The binder covered a helical face of a rubrerythrin diiron-binding domain-containing protein from Nitrososphaeria. Leucine, isoleucine and tyrosine side chains lay there among charged groups, and the target's tail offered a pair of phenylalanines.

Target sequence: MSHITDTGLTNRAYDILRTLGKDADFLYDTIGKYIQDAEKDGRQDLADMWKTIKQDREKHVRLLKDALEKEIHQSVIIHNISTHFF

Starting minibinder, 79 residues: NINGLSDEQIEDAGEDMLKVFHAELLSQGIPDADELIELLQEPKDEVVEKMKNGEITEIQAIQIMFAHFYKELDAYLNQ

Structure prediction before any mutation:
Amino acid sequence: MSHITDTGLTNRAYDILRTLGKDADFLYDTIGKYIQDAEKDGRQDLADMWKTIKQDREKHVRLLKDALEKEIHQSVIIHNISTHFF
Amino acid sequence: NINGLSDEQIEDAGEDMLKVFHAELLSQGIPDADELIELLQEPKDEVVEKMKNGEITEIQAIQIMFAHFYKELDAYLNQ
């Protein structure tokens, strides 16, 4: 333990968090407007496309949340929080 | 840097944590989500600076921020 450098583990957590942040931002700040714009234009085909994309991105968010929880599960503080957060 | 991340990547991580917390608050229907995220700005700036200085790892920073998040959310829900 005292001789281990662990730079690779940090990059894994960064990659998960970065992707999760981008997906969260898109789901909660962006895609609702895209659906609304398509519906206002009478383009239900595009609105349905965006709704399908939304559903798929929600599945990705669940996967990424699970992965992040596993990466941070080793702490007493985070263990308690992770049990309640997800 | 101890984390193997550039300063820009470290700043990205800080902002991404706040985006994740904000999305969680919105998913729970918390009407004061923006105000709760504002309370996390100073702790986020502190963990970002400590990551840049090599004082903590990204995993430690995430652990610290989850603790802050749930402390503030618990206080909000029990007021």

The binder's first helix ran along the target from Tyr14 to Tyr28, while its third helix reached from target Thr10 to Ile72 and Phe85. All structures and outcomes were computed predictions, not measurements. Each design was compared with the parent sequence, the best one up to that point.

The first design carried Leu5Glu and was predicted to underperform the parent sequence. Leu5, in the binder's opening loop, had rested against target Thr10 and Tyr14. The variant could not be placed reliably, but a carboxylate was presumably a poor replacement for that nonpolar contact.

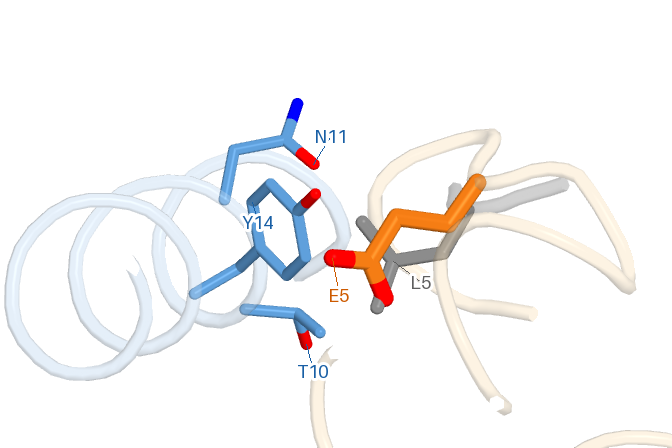
Leu5Glu overlaid on the earlier pose, with the old side chain gray, the new one orange, and target Thr10, Asn11 and Tyr14 blue. Only one of the repeated predictions is pictured each time, with dashes for its possible hydrogen bonds; only those that persist from model to model count as bonds in the text.

Following His22Arg, the complex showed improved predicted binding. The histidine, in the first helix, had no consistent partner, whereas arginine formed a salt bridge with target Asp29, probably thanks to its reach and positive charge. The substitution was carried forward.

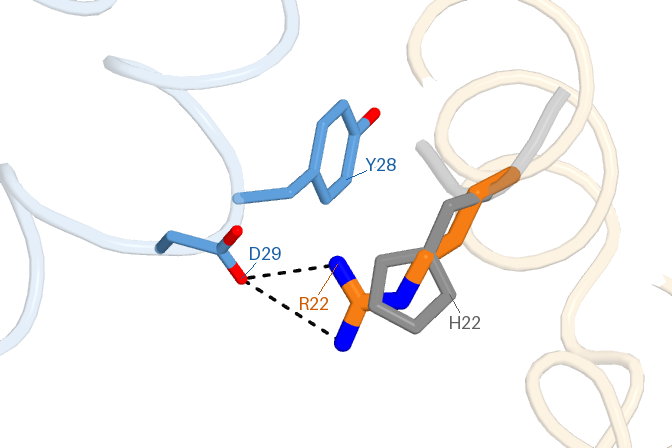
His22Arg beside target Tyr28 and Asp29.

With Asp16Ala+Glu24Asp, modelled binding stayed about level, and neither first-helix substitution was kept. Ala16 still touched target Leu17 but gave up Gly21 and the salt bridge to Arg18. Position 24 traded a salt bridge with target Lys65 for packing against Phe86 and a hydrogen bond to its backbone. Gains may have offset losses.

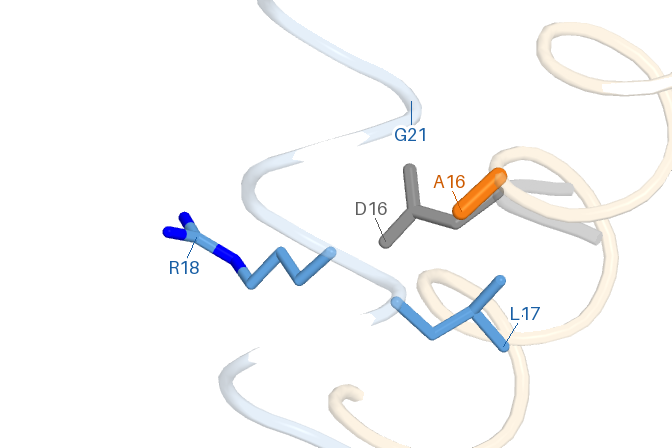
Asp16Ala beside target Leu17, Arg18 and Gly21.

The third helix was altered by Phe66Met+Tyr70Arg, and the binder's predicted grip tightened. Phe66 had touched target Ile72, Phe85 and Phe86; the flexible methionine kept only Phe85, which Arg70 also contacted, as tyrosine had. The binder shifted on the target, and the contacts did not explain the gain. Both substitutions were kept, though neither could be credited alone.

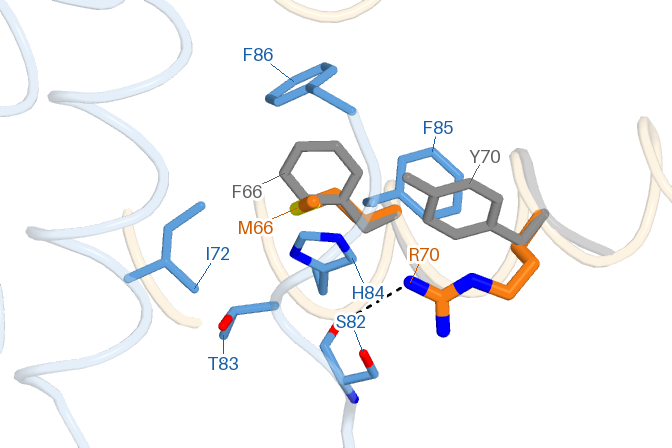
Phe66Met+Tyr70Arg near target Ile72, Phe85 and Phe86, with the old binder overlaid on the new pose.

Gly4His+Thr57His, both in loops, produced weaker computed binding. Position 4 grazed target Asn11 before and after, while His57 gained packing and a hydrogen bond with target Thr10, where threonine had no regular contact. These changes left the decline unexplained.

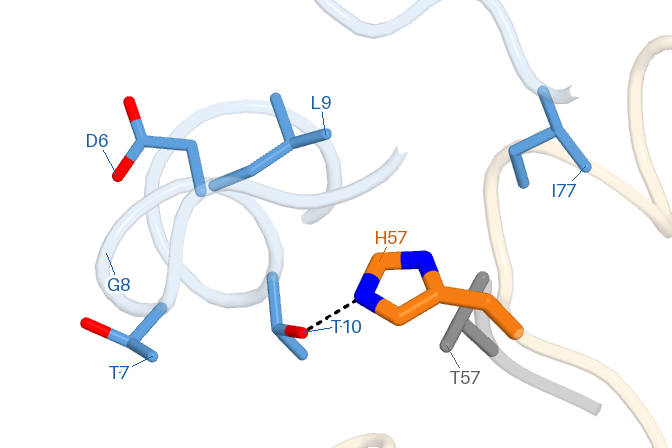
Thr57His near target Leu9, Thr10 and Ile77.

The Gln9Trp variant was expected to bind far less strongly. Gln9, in the first helix, had lain against target Tyr14, and with tryptophan no dependable arrangement emerged. The large indole may have lacked room there.

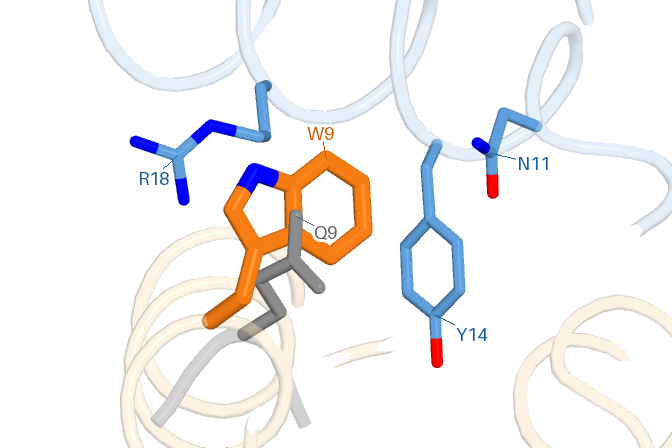
Gln9Trp near target Asn11, Tyr14 and Arg18.

When Lys19Gly was assessed, the binder fell short of the parent sequence in the prediction. Lys19 had packed against target Gly21 and Asp25 and paired its charge with the latter, whereas glycine merely brushed target Ala24. Removing the side chain erased those contacts and may also have destabilized the first helix.

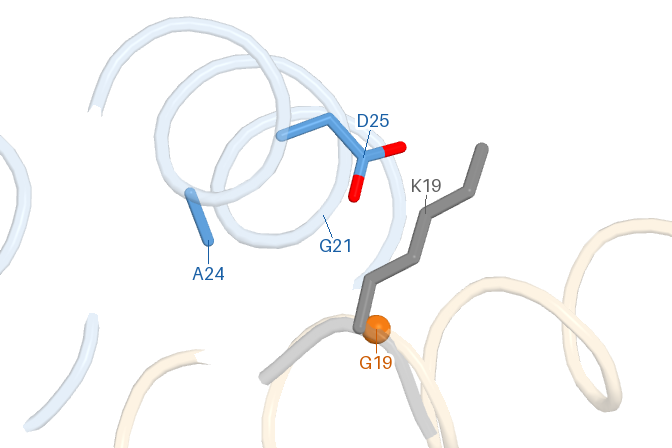
Lys19Gly opposite target Gly21, Ala24 and Asp25.

After Arg70Ile, the complex showed greatly impaired predicted binding. Arginine had leaned on target Phe85, but isoleucine met Ile81 instead, and binder Val20 lost target Phe86. The branched, nonpolar side chain may have favored a poorer arrangement of the target's tail.

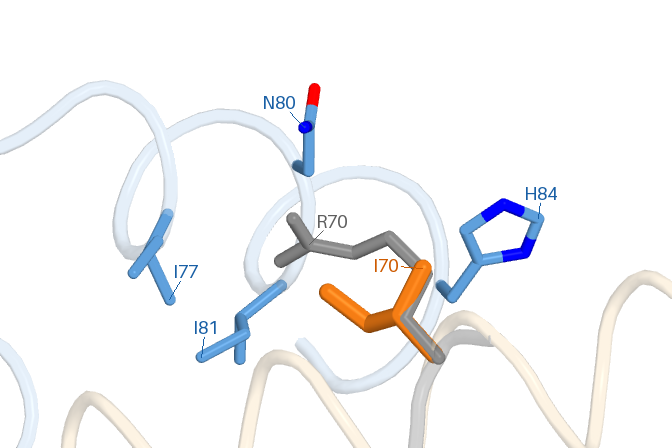
Arg70Ile near target Ile81 and His84, with the old binder overlaid on the new pose.

With Ile59Tyr, computed binding fell steeply. Ile59, in the third helix, had touched target Leu9; tyrosine also reached Glu71, Ile72 and His73, and the binder moved. Accommodating the ring possibly cost more than the added contacts returned.

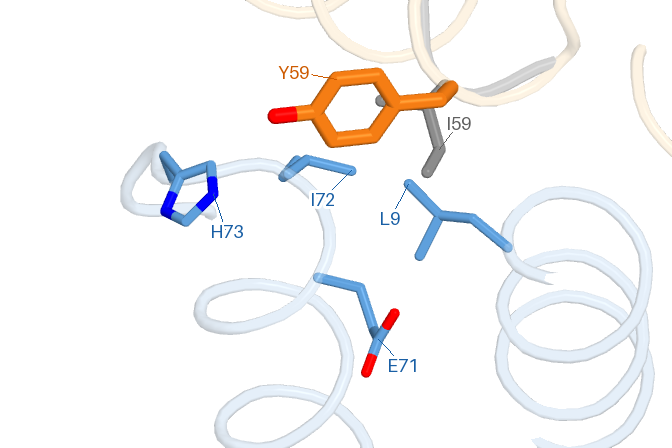
Ile59Tyr near target Leu9, Glu71, Ile72 and His73, with the old binder overlaid on the new pose.

The third helix was changed by Glu58Asp+Arg70Glu, and the modelled grip loosened greatly. The shorter Asp58 left target Tyr14 for Gly8 and Leu9, while Glu70 left target Phe85 to hydrogen-bond with Ser82 and His84. Binder Val20 again lost target Phe86, although other tail contacts formed. Either departure from an aromatic partner could have been responsible.

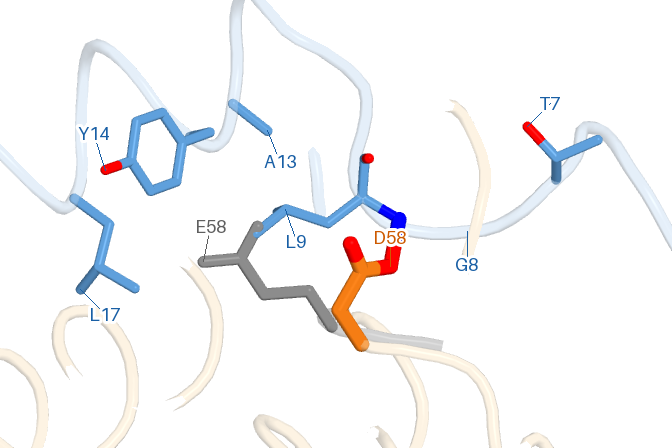
Glu58Asp near target Gly8, Leu9 and Tyr14.

Asp16Tyr+Ile64Leu gave weaker predicted binding. Tyr16 extended its packing to target Lys22, but binder positions 16 and 12 both lost their salt bridges with target Arg18, suggesting that the ring disturbed its neighbors. Position 64, in the third helix, lost only a marginal contact with target Ile78, though its share was not isolated.

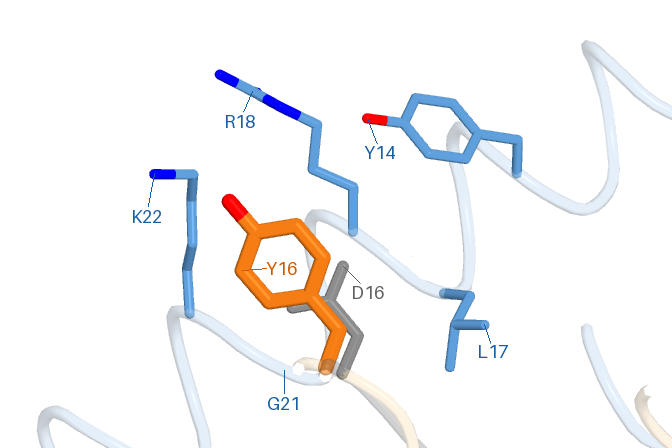
Asp16Tyr beside target Leu17, Arg18, Gly21 and Lys22.

The Glu58Asp+Arg70Lys variant was predicted to bind much less strongly. Asp58 only skimmed target Thr10, Ala13 and Tyr14, and Lys70 let go of target Phe85 without finding another partner. Conserving both charges was evidently not enough to conserve the packing.

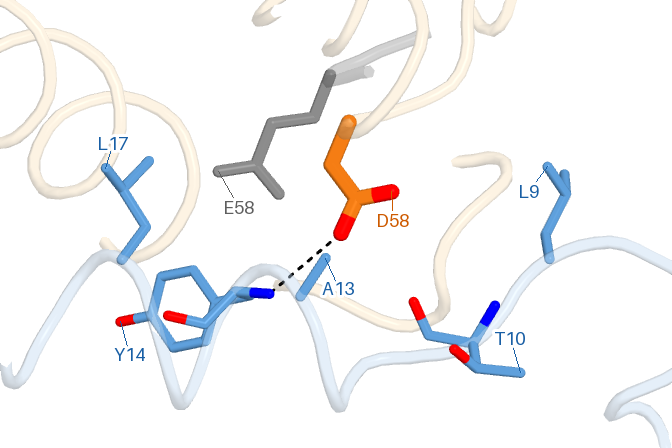
Glu58Asp near target Thr10, Ala13 and Tyr14.

Assessed alone, Glu58Asn left the binder far behind the parent sequence in predicted binding. Asparagine touched target Thr10 and hydrogen-bonded to its backbone, but lost Tyr14. Both designs containing Asp58 had also lost firm contact with that ring, which suggested that it mattered.

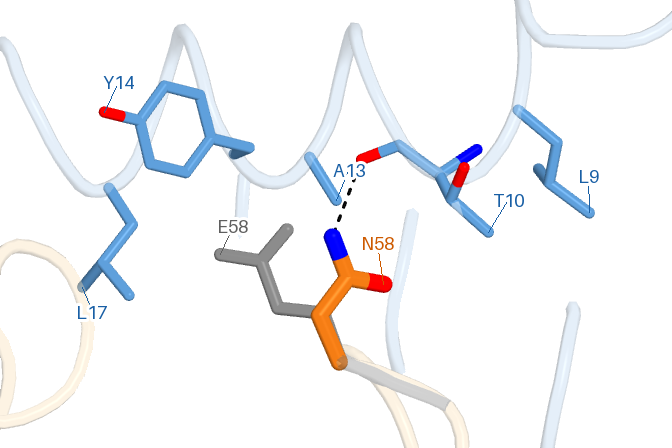
Glu58Asn near target Thr10, Ala13 and Tyr14.

Following Glu58Leu, the complex showed improved modelled binding. Leucine retained target Tyr14 and added Thr10 and Ala13. Since leucine and asparagine are of similar length, the contrast suggested that this patch of methyl groups and an aromatic ring preferred a nonpolar partner. Leu58 joined the parent sequence.

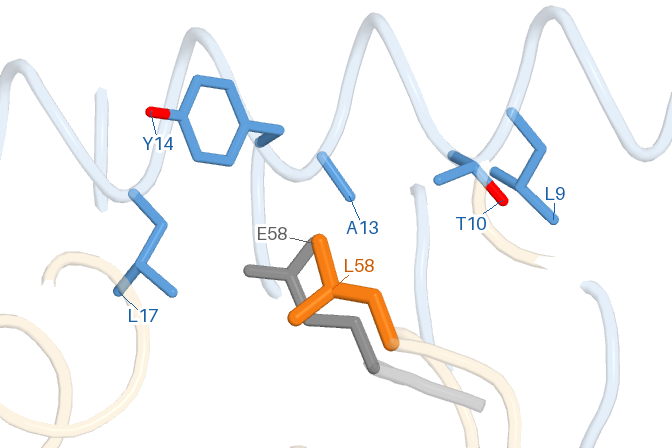
Glu58Leu near target Thr10, Ala13 and Tyr14.

With Leu26Ile, predicted binding stayed roughly where it was, and leucine was retained. Either isomer lay against target Tyr28 from the first helix, so branching seemed to matter little, even though binder Met66 lost contact with target Phe86.

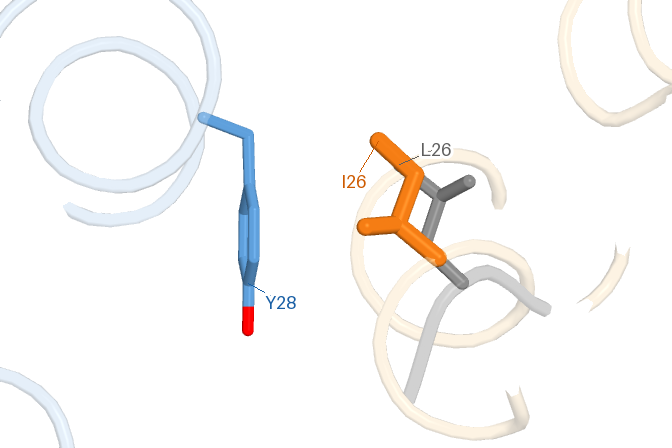
Leu26Ile beside target Tyr28.

The binder was modified by Leu5Val+Lys19Val, and its computed hold slackened sharply. Val5 lost target Thr10 and Tyr14, only grazing Thr5 and Asn11. Val19 still touched target Gly21 and Asp25 but could form no salt bridge. Both positions had already proved sensitive, so both losses may have contributed.

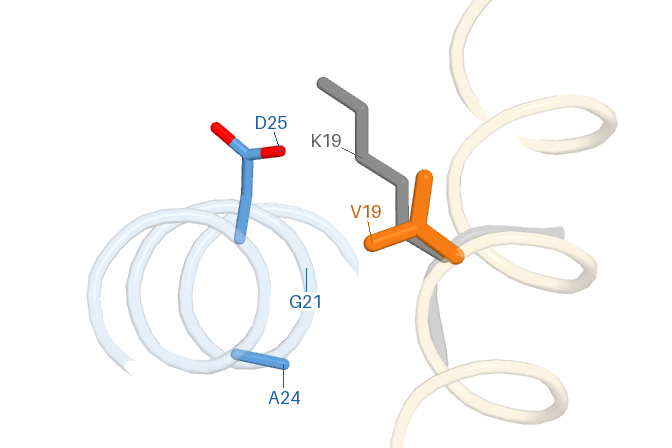
Lys19Val opposite target Gly21, Ala24 and Asp25.

Asp12Phe produced essentially unaltered predicted binding and was not kept. This first-helix position lost its salt bridge with target Arg18 but stayed in contact with it. Aromatic rings can sit favorably against arginine, which perhaps compensated.

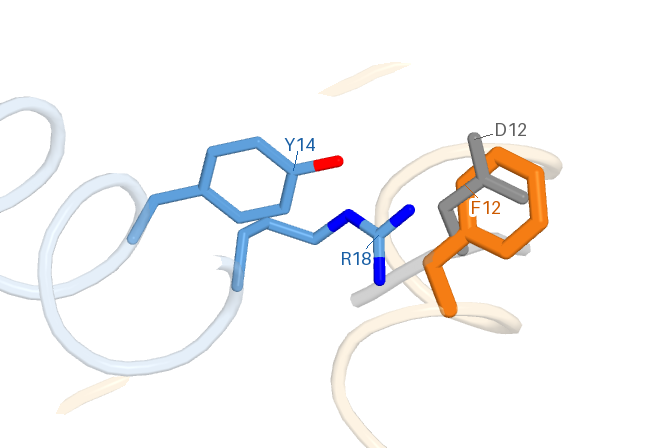
Asp12Phe near target Tyr14 and Arg18.

The Asp16Asn+Ile62Leu variant was expected to bind about as strongly as the parent sequence, which remained in place. Asn16 preserved the packing of aspartate without the salt bridge to target Arg18, and Leu62, in the third helix, still met target Leu17 and Ile72. Binder Asp12 gained a hydrogen bond to target Tyr14, while binder Gln63 lost one to the backbone of target Ile72.

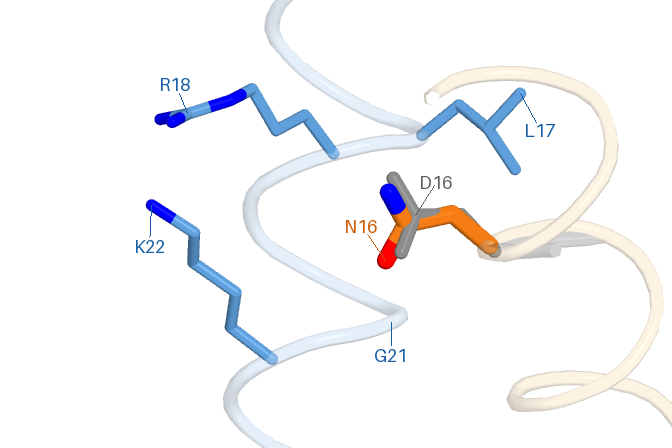
Asp16Asn beside target Leu17, Arg18 and Gly21.

When Arg70Ser was assessed, the binder performed much like the parent sequence in the prediction, and arginine stayed. In this background Arg70 only brushed target Ser82 and Phe85, so there was perhaps little to lose; serine settled against target Ser82. Binder Val20 lost target Phe86 here too, so that loss alone was unlikely to explain the earlier declines.

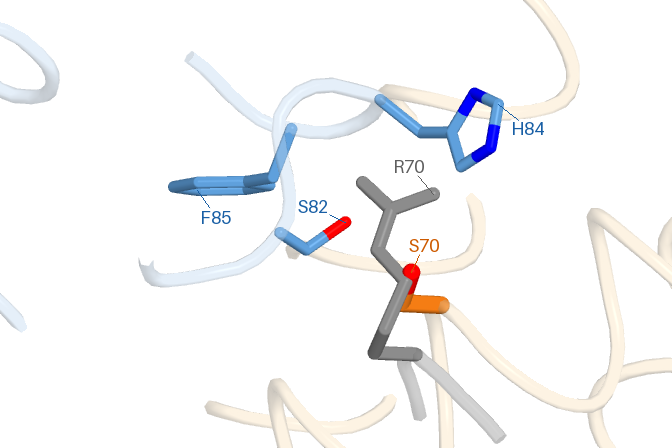
Arg70Ser near target Ser82, His84 and Phe85.

The best design overall was His22Arg+Glu58Leu+Phe66Met+Tyr70Arg. It ranked far above the start in predicted binding, and its interface was modelled with confidence.

Final sequence: NINGLSDEQIEDAGEDMLKVFRAELLSQGIPDADELIELLQEPKDEVVEKMKNGEITLIQAIQIMMAHFRKELDAYLNQ

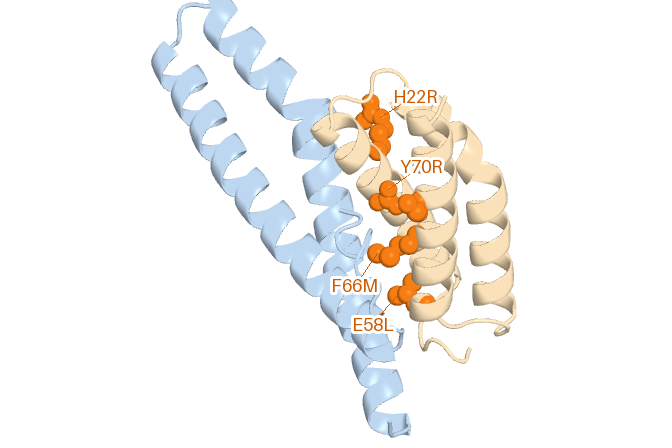
The final complex, with the target pale blue, the binder pale orange and the side chains that differ from the start as orange spheres.

Taken together, the predictions favored close packing around target Thr10, Ala13 and Tyr14, supplied by binder Leu5, Gln9 and Leu58. They disfavored a negative charge at binder position 5, short polar side chains at 58, and large rings at 9 or 59. Along the first helix they favored long, positive side chains, with Lys19 facing target Asp25 and Arg22 facing target Asp29, and accepted either leucine or isoleucine against target Tyr28. The individual salt bridges to target Arg18 appeared replaceable, although a design with tyrosine at binder position 16 fared worse.

In the third helix, an aliphatic residue at 62 suited target Leu17 and Ile72, and Met66 with Arg70 was favored as a pair beside the tail's phenylalanines. Position 70 tolerated serine in the final background, whereas isoleucine had been strongly disfavored earlier. Additional contacts were no guarantee of improvement: the predictions favored side chains whose size and polarity matched the patch they faced.